Researcher: The target is a DUF4318 domain-containing protein from Clostridium: MARKCFFIDLDDMPKTDEDICLEVERYCGKNNLPFNFVKKTSPVIAKIKDNNYEITKKYENGRFLNRWILSCKAVN

The starting binder is a nanobody: QVQLVESGGGSVQPGESLRLSCQASGRISSLDDMAWYRQAPGKQRELVARIDSGGRTDYGDSAWGRFTISRDNTRNTVYLQMTSLNVEDTAVYYCNGIRIDRSSFGVWFEYWGRGTQVTVSS

Modelled complex:
Amino acid sequence: MARKCFFIDLDDMPKTDEDICLEVERYCGKNNLPFNFVKKTSPVIAKIKDNNYEITKKYENGRFLNRWILSCKAVN
Amino acid sequence: QVQLVESGGGSVQPGESLRLSCQASGRISSLDDMAWYRQAPGKQRELVARIDSGGRTDYGDSAWGRFTISRDNTRNTVYLQMTSLNVEDTAVYYCNGIRIDRSSFGVWFEYWGRGTQVTVSS
């Protein structure tokens, strides 16, 4: 029942779904994580290592950082 | 392992009050954040109220001034006191919990209850 979640820290607000995909590629490349996109339009879904993640932009306020992030939430 | 179980839903008339409860059970000793969300038919799920482990609260626009979230950390329970209910508050109310992974920065685990129906009608 637990849903694994993580964030990708962003410098700027992504404006398009393509921007989101590029940020995911950059993150995965930098961290040597195998990945592929299941869906490149909203909601963006990428398989990263063992899980599919639904990826949405969010301005994180207070929990981890005060800035734009990609919120990556595990889906089936 | 971890279950969130809501209770206290039901049918009431406009102007009446209800108190919802959500108890976390299983292996975790406490959740970092607990929240109530609601979803009316044909609408998107929306935040009603959130409370962190230190008692800091945040409220959605729909709850303004009428609802109060509180928690009892010794019982792993969160409450939503709803007052001045109206027909627009009719929805399924869902308990939500967050456990931050202390070993991995920026990683967390999210838990949802099955929901409890609140119906407000004459």

Where do they meet?

Modeller: Mostly along the binder's CDR3. Numbering each chain sequentially, binder Gly106, Trp108 and Glu110 form backbone hydrogen bonds with target strand residues Phe7, Cys5 and Arg3. Glu110 also makes salt bridges to target Arg3 and Lys73, and binder Asp33 to target Arg63. All structures and binding effects here are computed estimates, untested by experiment.

Researcher: Do the binder changes Arg56→Trp, Val107→Trp and Phe109→Trp strengthen or weaken the complex?

Modeller: They are predicted to weaken it. Arg56, in CDR2, has no steady contact, while Val107 and Phe109 lie against target Lys4. The mutant has no reliable pose, so no single tryptophan can be blamed.

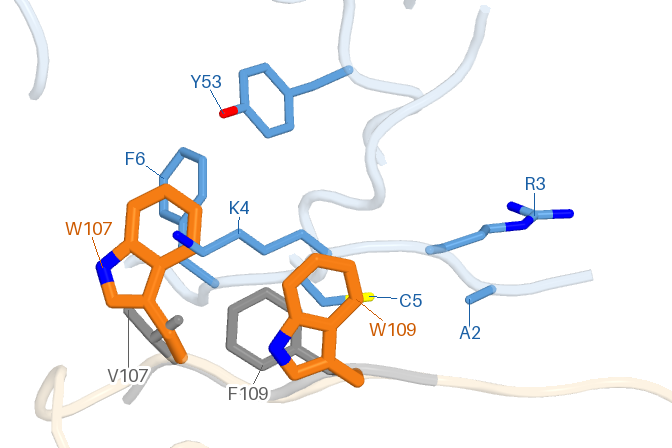
Val107→Trp and Phe109→Trp near target Lys4 and Phe6, with old side chains gray, new ones orange and target residues blue. Only one of the repeated predictions is pictured each time, with dashes for its possible hydrogen bonds; the text goes by what most predictions agree on, which may be fewer bonds.

Researcher: Is Arg50→Lys with Val107→Trp and Phe109→Trp an upgrade?

Modeller: More of a predicted sidegrade. CDR2 position 50 stays unengaged. Beyond target Lys4, Trp107 reaches Cys5 and Phe6, and Trp109 reaches Arg3. Binder Asp101 and Trp112 also gain contacts, yet none of this yields an advantage.

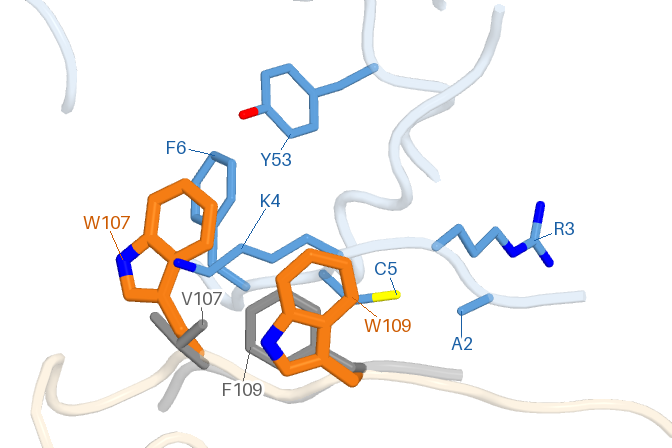
Val107→Trp and Phe109→Trp beside target Arg3, Lys4, Cys5 and Phe6.

Researcher: Are Arg50→Lys, Val107→Trp and Trp108→Tyr harmful or helpful?

Modeller: Helpful, by prediction, and this becomes the parent sequence. Lys50 has no steady partner. Tyr108 keeps the backbone bond and packing at target Cys5 and Phe6, but loses Phe7 and Phe64. Trp107 covers target Lys4, Phe6 and Tyr53 and hydrogen-bonds to Tyr27. That aromatic patch plausibly suits an indole, though the changes share the credit.

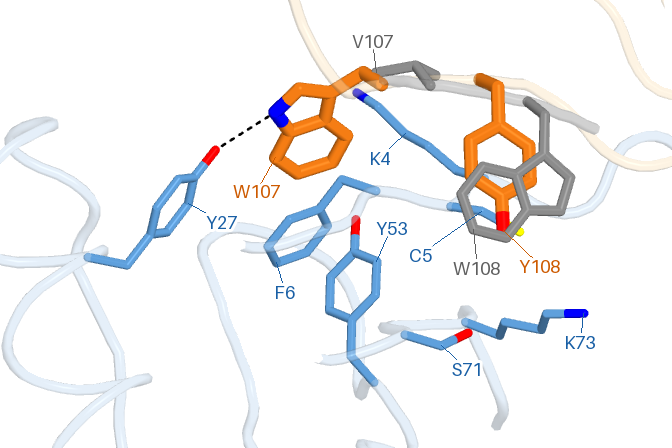
Trp108→Tyr and Val107→Trp among target Lys4, Phe6, Tyr27 and Tyr53.

Researcher: Any binding benefit from Ile98→Val with Gly106→Pro?

Modeller: None. They are a large predicted liability, leaving no dependable pose. Ile98 in CDR3 has no steady contact, but Gly106 pairs with the backbone of target Phe7. Proline lacks an amide hydrogen and restricts the backbone, which may disrupt that pairing.

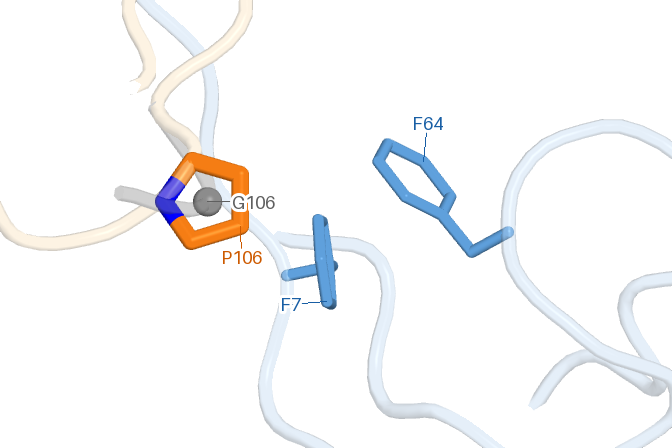
Gly106→Pro laid onto the earlier pose, near target Phe7 and Phe64.

Researcher: Do Glu110→Asp and Tyr111→Met strengthen or weaken the complex?

Modeller: They weaken it greatly in the prediction, and the placement becomes uncertain. Glu110 bridges to target Arg3 and Lys73, and Tyr111 rests on Ala2. Aspartate keeps the charge but may fall short; losing the neighbouring ring could also matter.

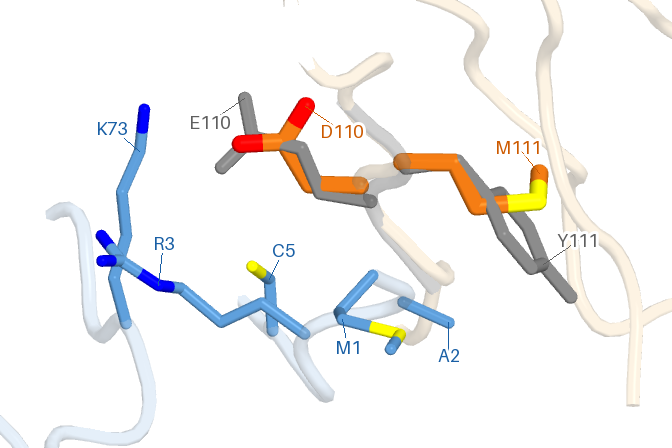
Glu110→Asp and Tyr111→Met near target Ala2, Arg3 and Lys73.

Researcher: Is Gly106→Asn an upgrade?

Modeller: Yes, a predicted upgrade, and it carries forward. Asn106 keeps glycine's backbone bond to target Phe7, packs against that residue, and adds hydrogen bonds to its backbone and to target Tyr27. A small amide seems well matched to those polar groups.

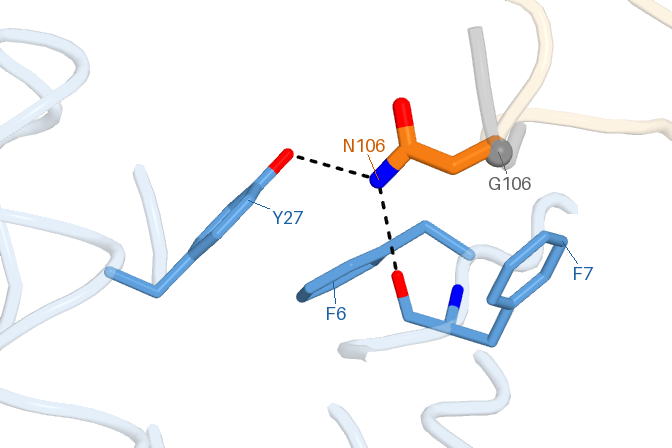
Gly106→Asn beside target Phe6, Phe7 and Tyr27.

Researcher: Are Arg56→Asp, Asn106→Phe and Tyr108→His harmful or helpful?

Modeller: Very harmful, as modelled, with no trustworthy pose. Arg56 only grazes target Arg63. Phenylalanine cannot make Asn106's side-chain hydrogen bonds, and histidine offers target Cys5 and Phe6 a smaller, more polar ring. Either loss might contribute.

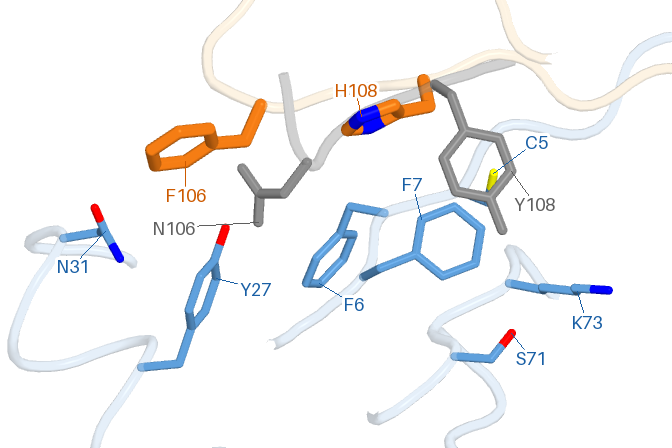
Tyr108→His and Asn106→Phe near target Cys5, Phe6, Phe7 and Tyr27.

Researcher: Any binding benefit from Asp58→Phe?

Modeller: No predicted benefit, no harm. Asp58 in CDR2 has no steady partner, and phenylalanine settles against target Gly62. That loop contact apparently adds little, so the parent sequence stays.

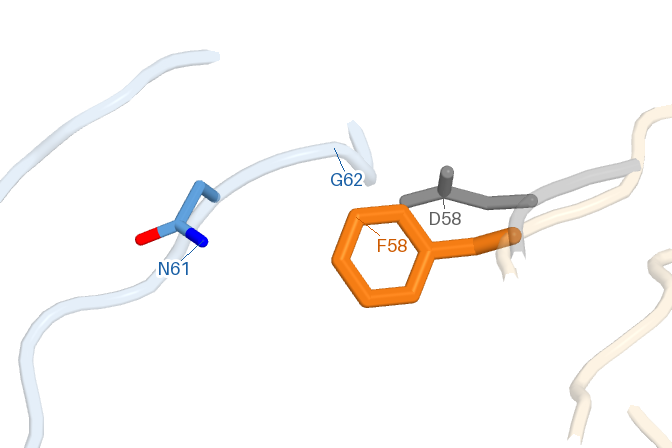
Asp58→Phe beside target Asn61 and Gly62.

Researcher: Does Trp107→Ile strengthen or weaken the complex?

Modeller: It is expected to weaken it. Isoleucine keeps target Phe6 but loses Lys4, Tyr53 and the Tyr27 hydrogen bond. Binder Ile100 picks up target Arg63 without compensating. Tryptophan's breadth and ring NH probably both count.

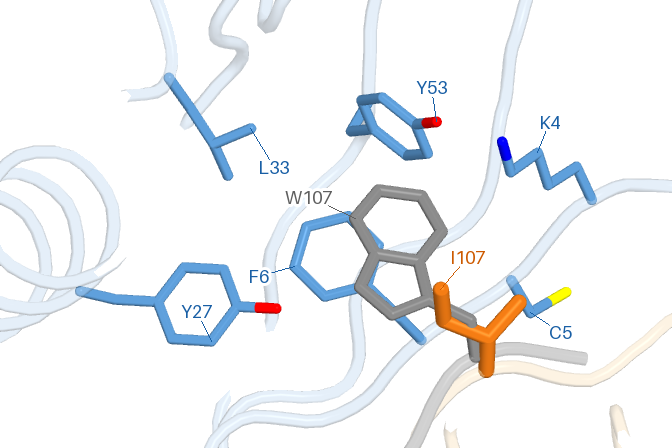
Trp107→Ile among target Lys4, Phe6, Tyr27 and Tyr53.

Researcher: Is Phe105→Trp an upgrade?

Modeller: No, a predicted sidegrade, and it isn't kept. Phe105 in CDR3 now just brushes target Phe7. Tryptophan packs against it more fully, but extra contact here seems to matter little.

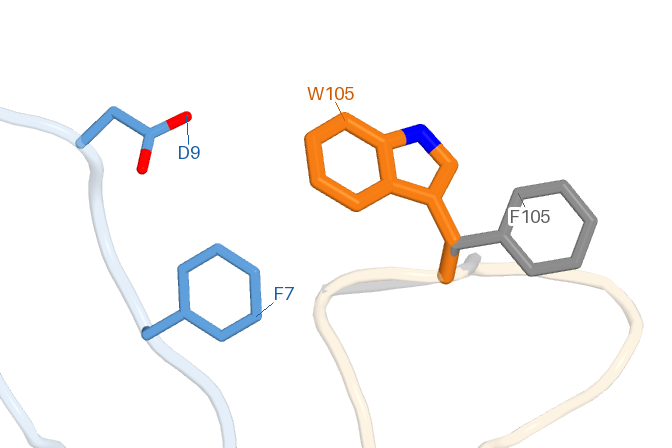
Phe105→Trp near target Phe7 and Asp9.

Researcher: Are Thr57→Val, Trp107→Met and Phe109→Asp harmful or helpful?

Modeller: Harmful, the prediction says. CDR2 position 57 has no steady contact either way. Asp109 keeps target Ala2 and Lys4 and adds a salt bridge to the lysine. Met107, like isoleucine, retains only target Phe6, making the missing indole a likely cause.

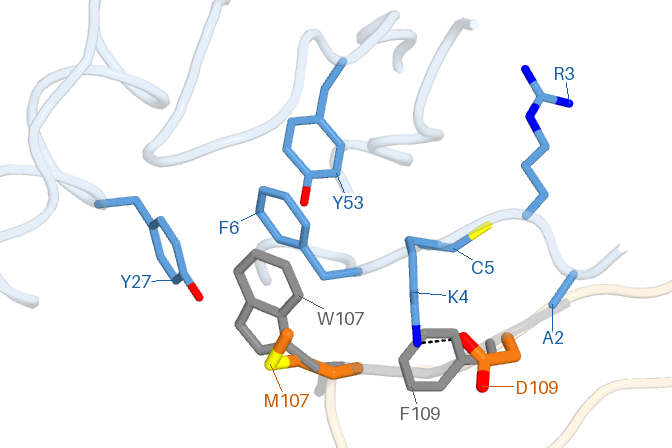
Trp107→Met and Phe109→Asp near target Ala2, Lys4, Phe6 and Tyr27.

Researcher: Any binding benefit from Phe105→Leu, Tyr108→Asn and Phe109→Leu?

Modeller: None. They are a severe predicted liability, without a credible pose. The rings facing target Phe7, Cys5, Phe6, Ala2 and Lys4 give way to smaller side chains. Lost packing may be responsible, but the changes can't be separated.

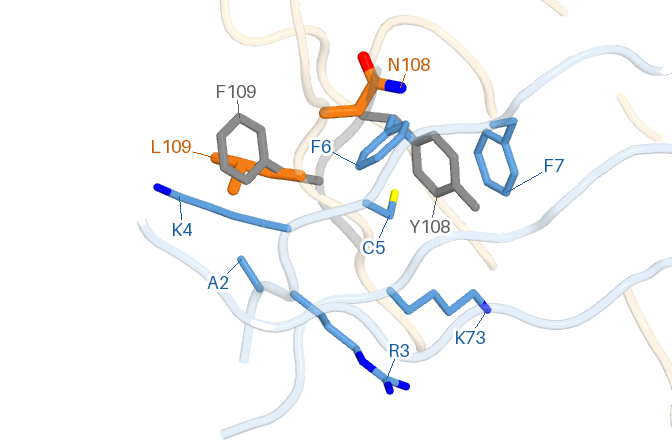
Tyr108→Asn and Phe109→Leu along target Ala2, Lys4, Cys5 and Phe6.

Researcher: Does Glu110→Lys strengthen or weaken the complex?

Modeller: It weakens it sharply in the model, and no convincing pose remains. Glu110 pairs with target Arg3's backbone and makes a salt bridge to Lys73. A positive charge between those basic residues probably turns attraction into repulsion.

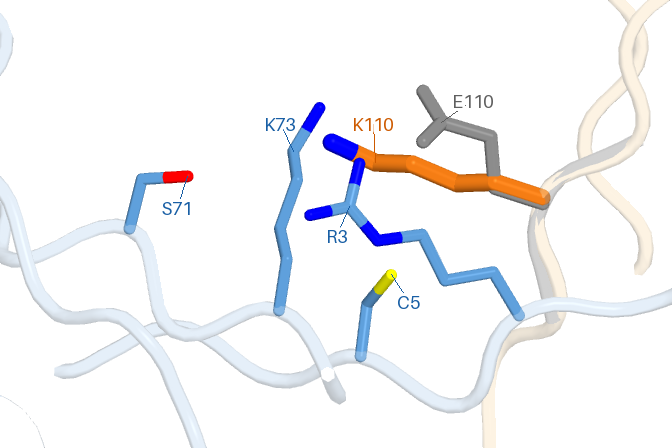
Glu110→Lys laid onto the earlier pose, near target Arg3 and Lys73.

Researcher: Is Asn106→Gly with Tyr108→Phe an upgrade?

Modeller: No, a steep predicted downgrade with an unresolved pose. Glycine gives up side-chain bonds to target Phe7 and Tyr27, but an earlier parent sequence managed with it. That casts suspicion on removing Tyr108's hydroxyl, although its contacts with target Cys5 and Phe6 don't explain why.

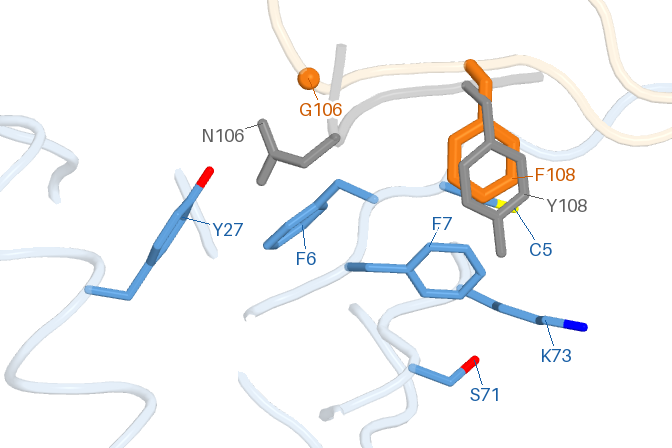
Tyr108→Phe and Asn106→Gly near target Cys5, Phe6, Phe7 and Tyr27.

Researcher: Is Tyr108→Asp harmful or helpful?

Modeller: Predicted to be very harmful, with no reliable placement. Tyr108 bonds to target Cys5's backbone and packs against Cys5 and Phe6. A short, charged side chain is probably a poor cover for that nonpolar surface.

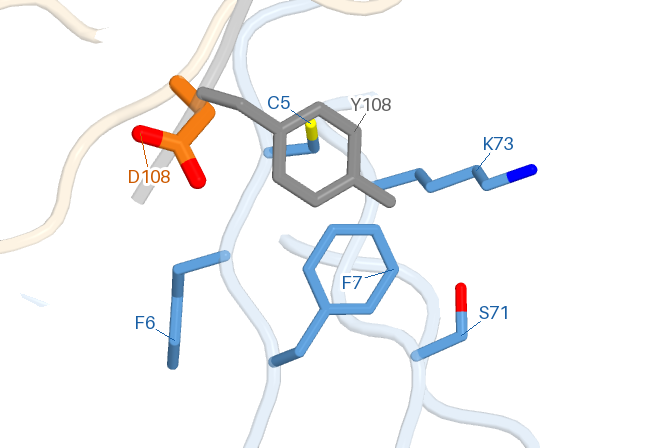
Tyr108→Asp beside target Cys5, Phe6 and Phe7.

Researcher: Any binding benefit from Glu110→Arg with Tyr111→Phe?

Modeller: None. They are a major predicted liability, and the pose is undetermined. Phenylalanine keeps a ring for target Ala2, but arginine replaces the salt bridge to target Lys73 with a like charge. The lysine mutant suggests that reversal is enough.

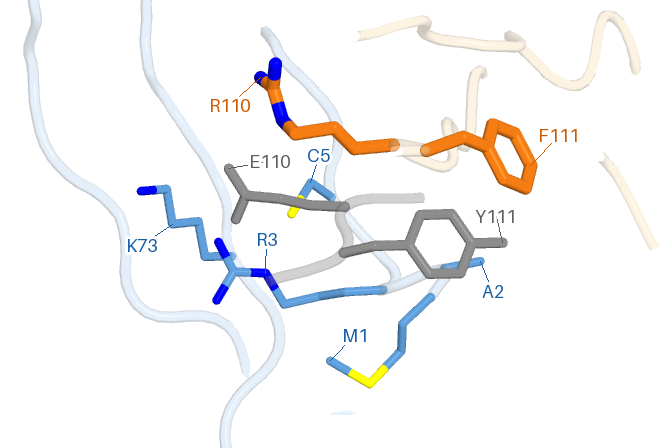
Glu110→Arg and Tyr111→Phe near target Ala2, Arg3 and Lys73.

Researcher: Do Arg56→Trp and Phe109→Trp strengthen or weaken the complex?

Modeller: They are predicted to strengthen it greatly, giving a new parent sequence. Where arginine skimmed target Arg63, Trp56 packs against Gly62 and Arg63. Trp109 adds target Arg3 to Ala2 and Lys4. Binder Lys50 gains a salt bridge to target Glu60, and both Lys50 and Asp58 hydrogen-bond to target Asn61. CDR2 seems to settle into a second anchor, though neither change is isolated. Both appeared in the first, weaker mutant, so the surrounding sequence evidently matters.

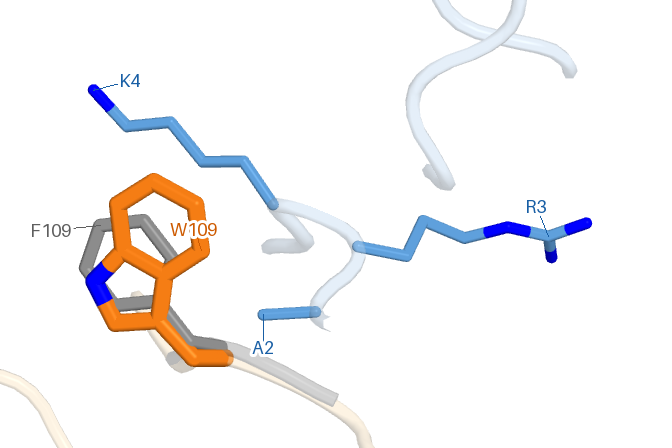
Phe109→Trp against target Ala2, Arg3 and Lys4.

Researcher: Is Asp58→Thr with Asn106→Leu and Tyr108→Met an upgrade?

Modeller: No, a large predicted downgrade. Met108 preserves tyrosine's contacts, but Thr58 loses the hydrogen bond to target Asn61. Leu106 only skims the target, losing its bonds to Phe7 and Tyr27, and binder Trp107 loses its own to Tyr27. Dismantling this polar network is the likely cost.

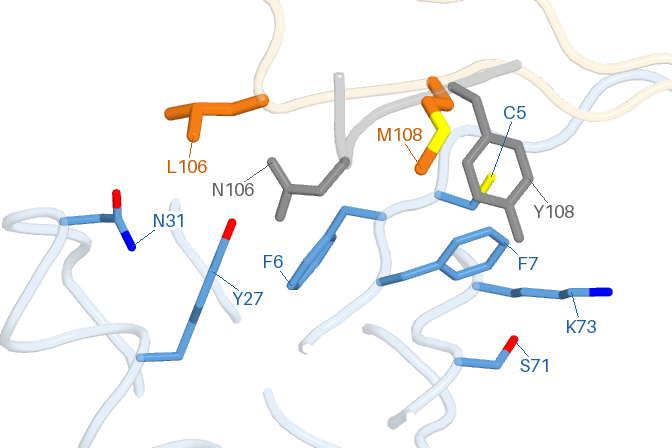
Tyr108→Met and Asn106→Leu near target Cys5, Phe6, Phe7 and Tyr27.

Researcher: Which design comes out best?

Modeller: The one carrying Arg50→Lys, Arg56→Trp, Gly106→Asn, Val107→Trp, Trp108→Tyr and Phe109→Trp. It is predicted to bind far better than the start, with a confidently modelled interface: QVQLVESGGGSVQPGESLRLSCQASGRISSLDDMAWYRQAPGKQRELVAKIDSGGWTDYGDSAWGRFTISRDNTRNTVYLQMTSLNVEDTAVYYCNGIRIDRSSFNWYWEYWGRGTQVTVSS

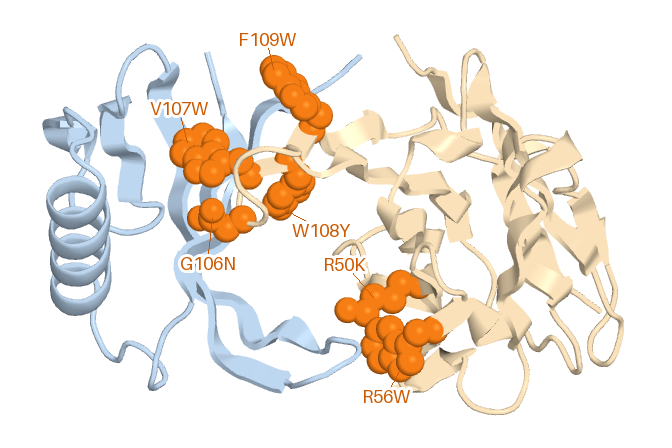
The final complex, target pale blue and binder pale orange, with side chains that differ from the start as orange spheres.

Researcher: What does this target want from a binder?

Modeller: The predictions favor a CDR3 paired along target Arg3, Cys5 and Phe7. They favor a small amide at binder 106 and an indole at 107, both hydrogen-bonding to target Tyr27; tyrosine at 108 over target Cys5 and Phe6; a broad ring at 109 over target Lys4; and glutamate at 110 facing target Lys73. In CDR2, Lys50, Asp52, Trp56 and Asp58 complement the target from Glu60 to Arg63 through charge, packing and hydrogen bonds.

They disfavor positive charge at binder 110, aliphatic replacements at 107 and aspartate at 108. With less certainty, since other changes came along, they also disfavor proline or bulky nonpolar residues at 106 and shortening Glu110.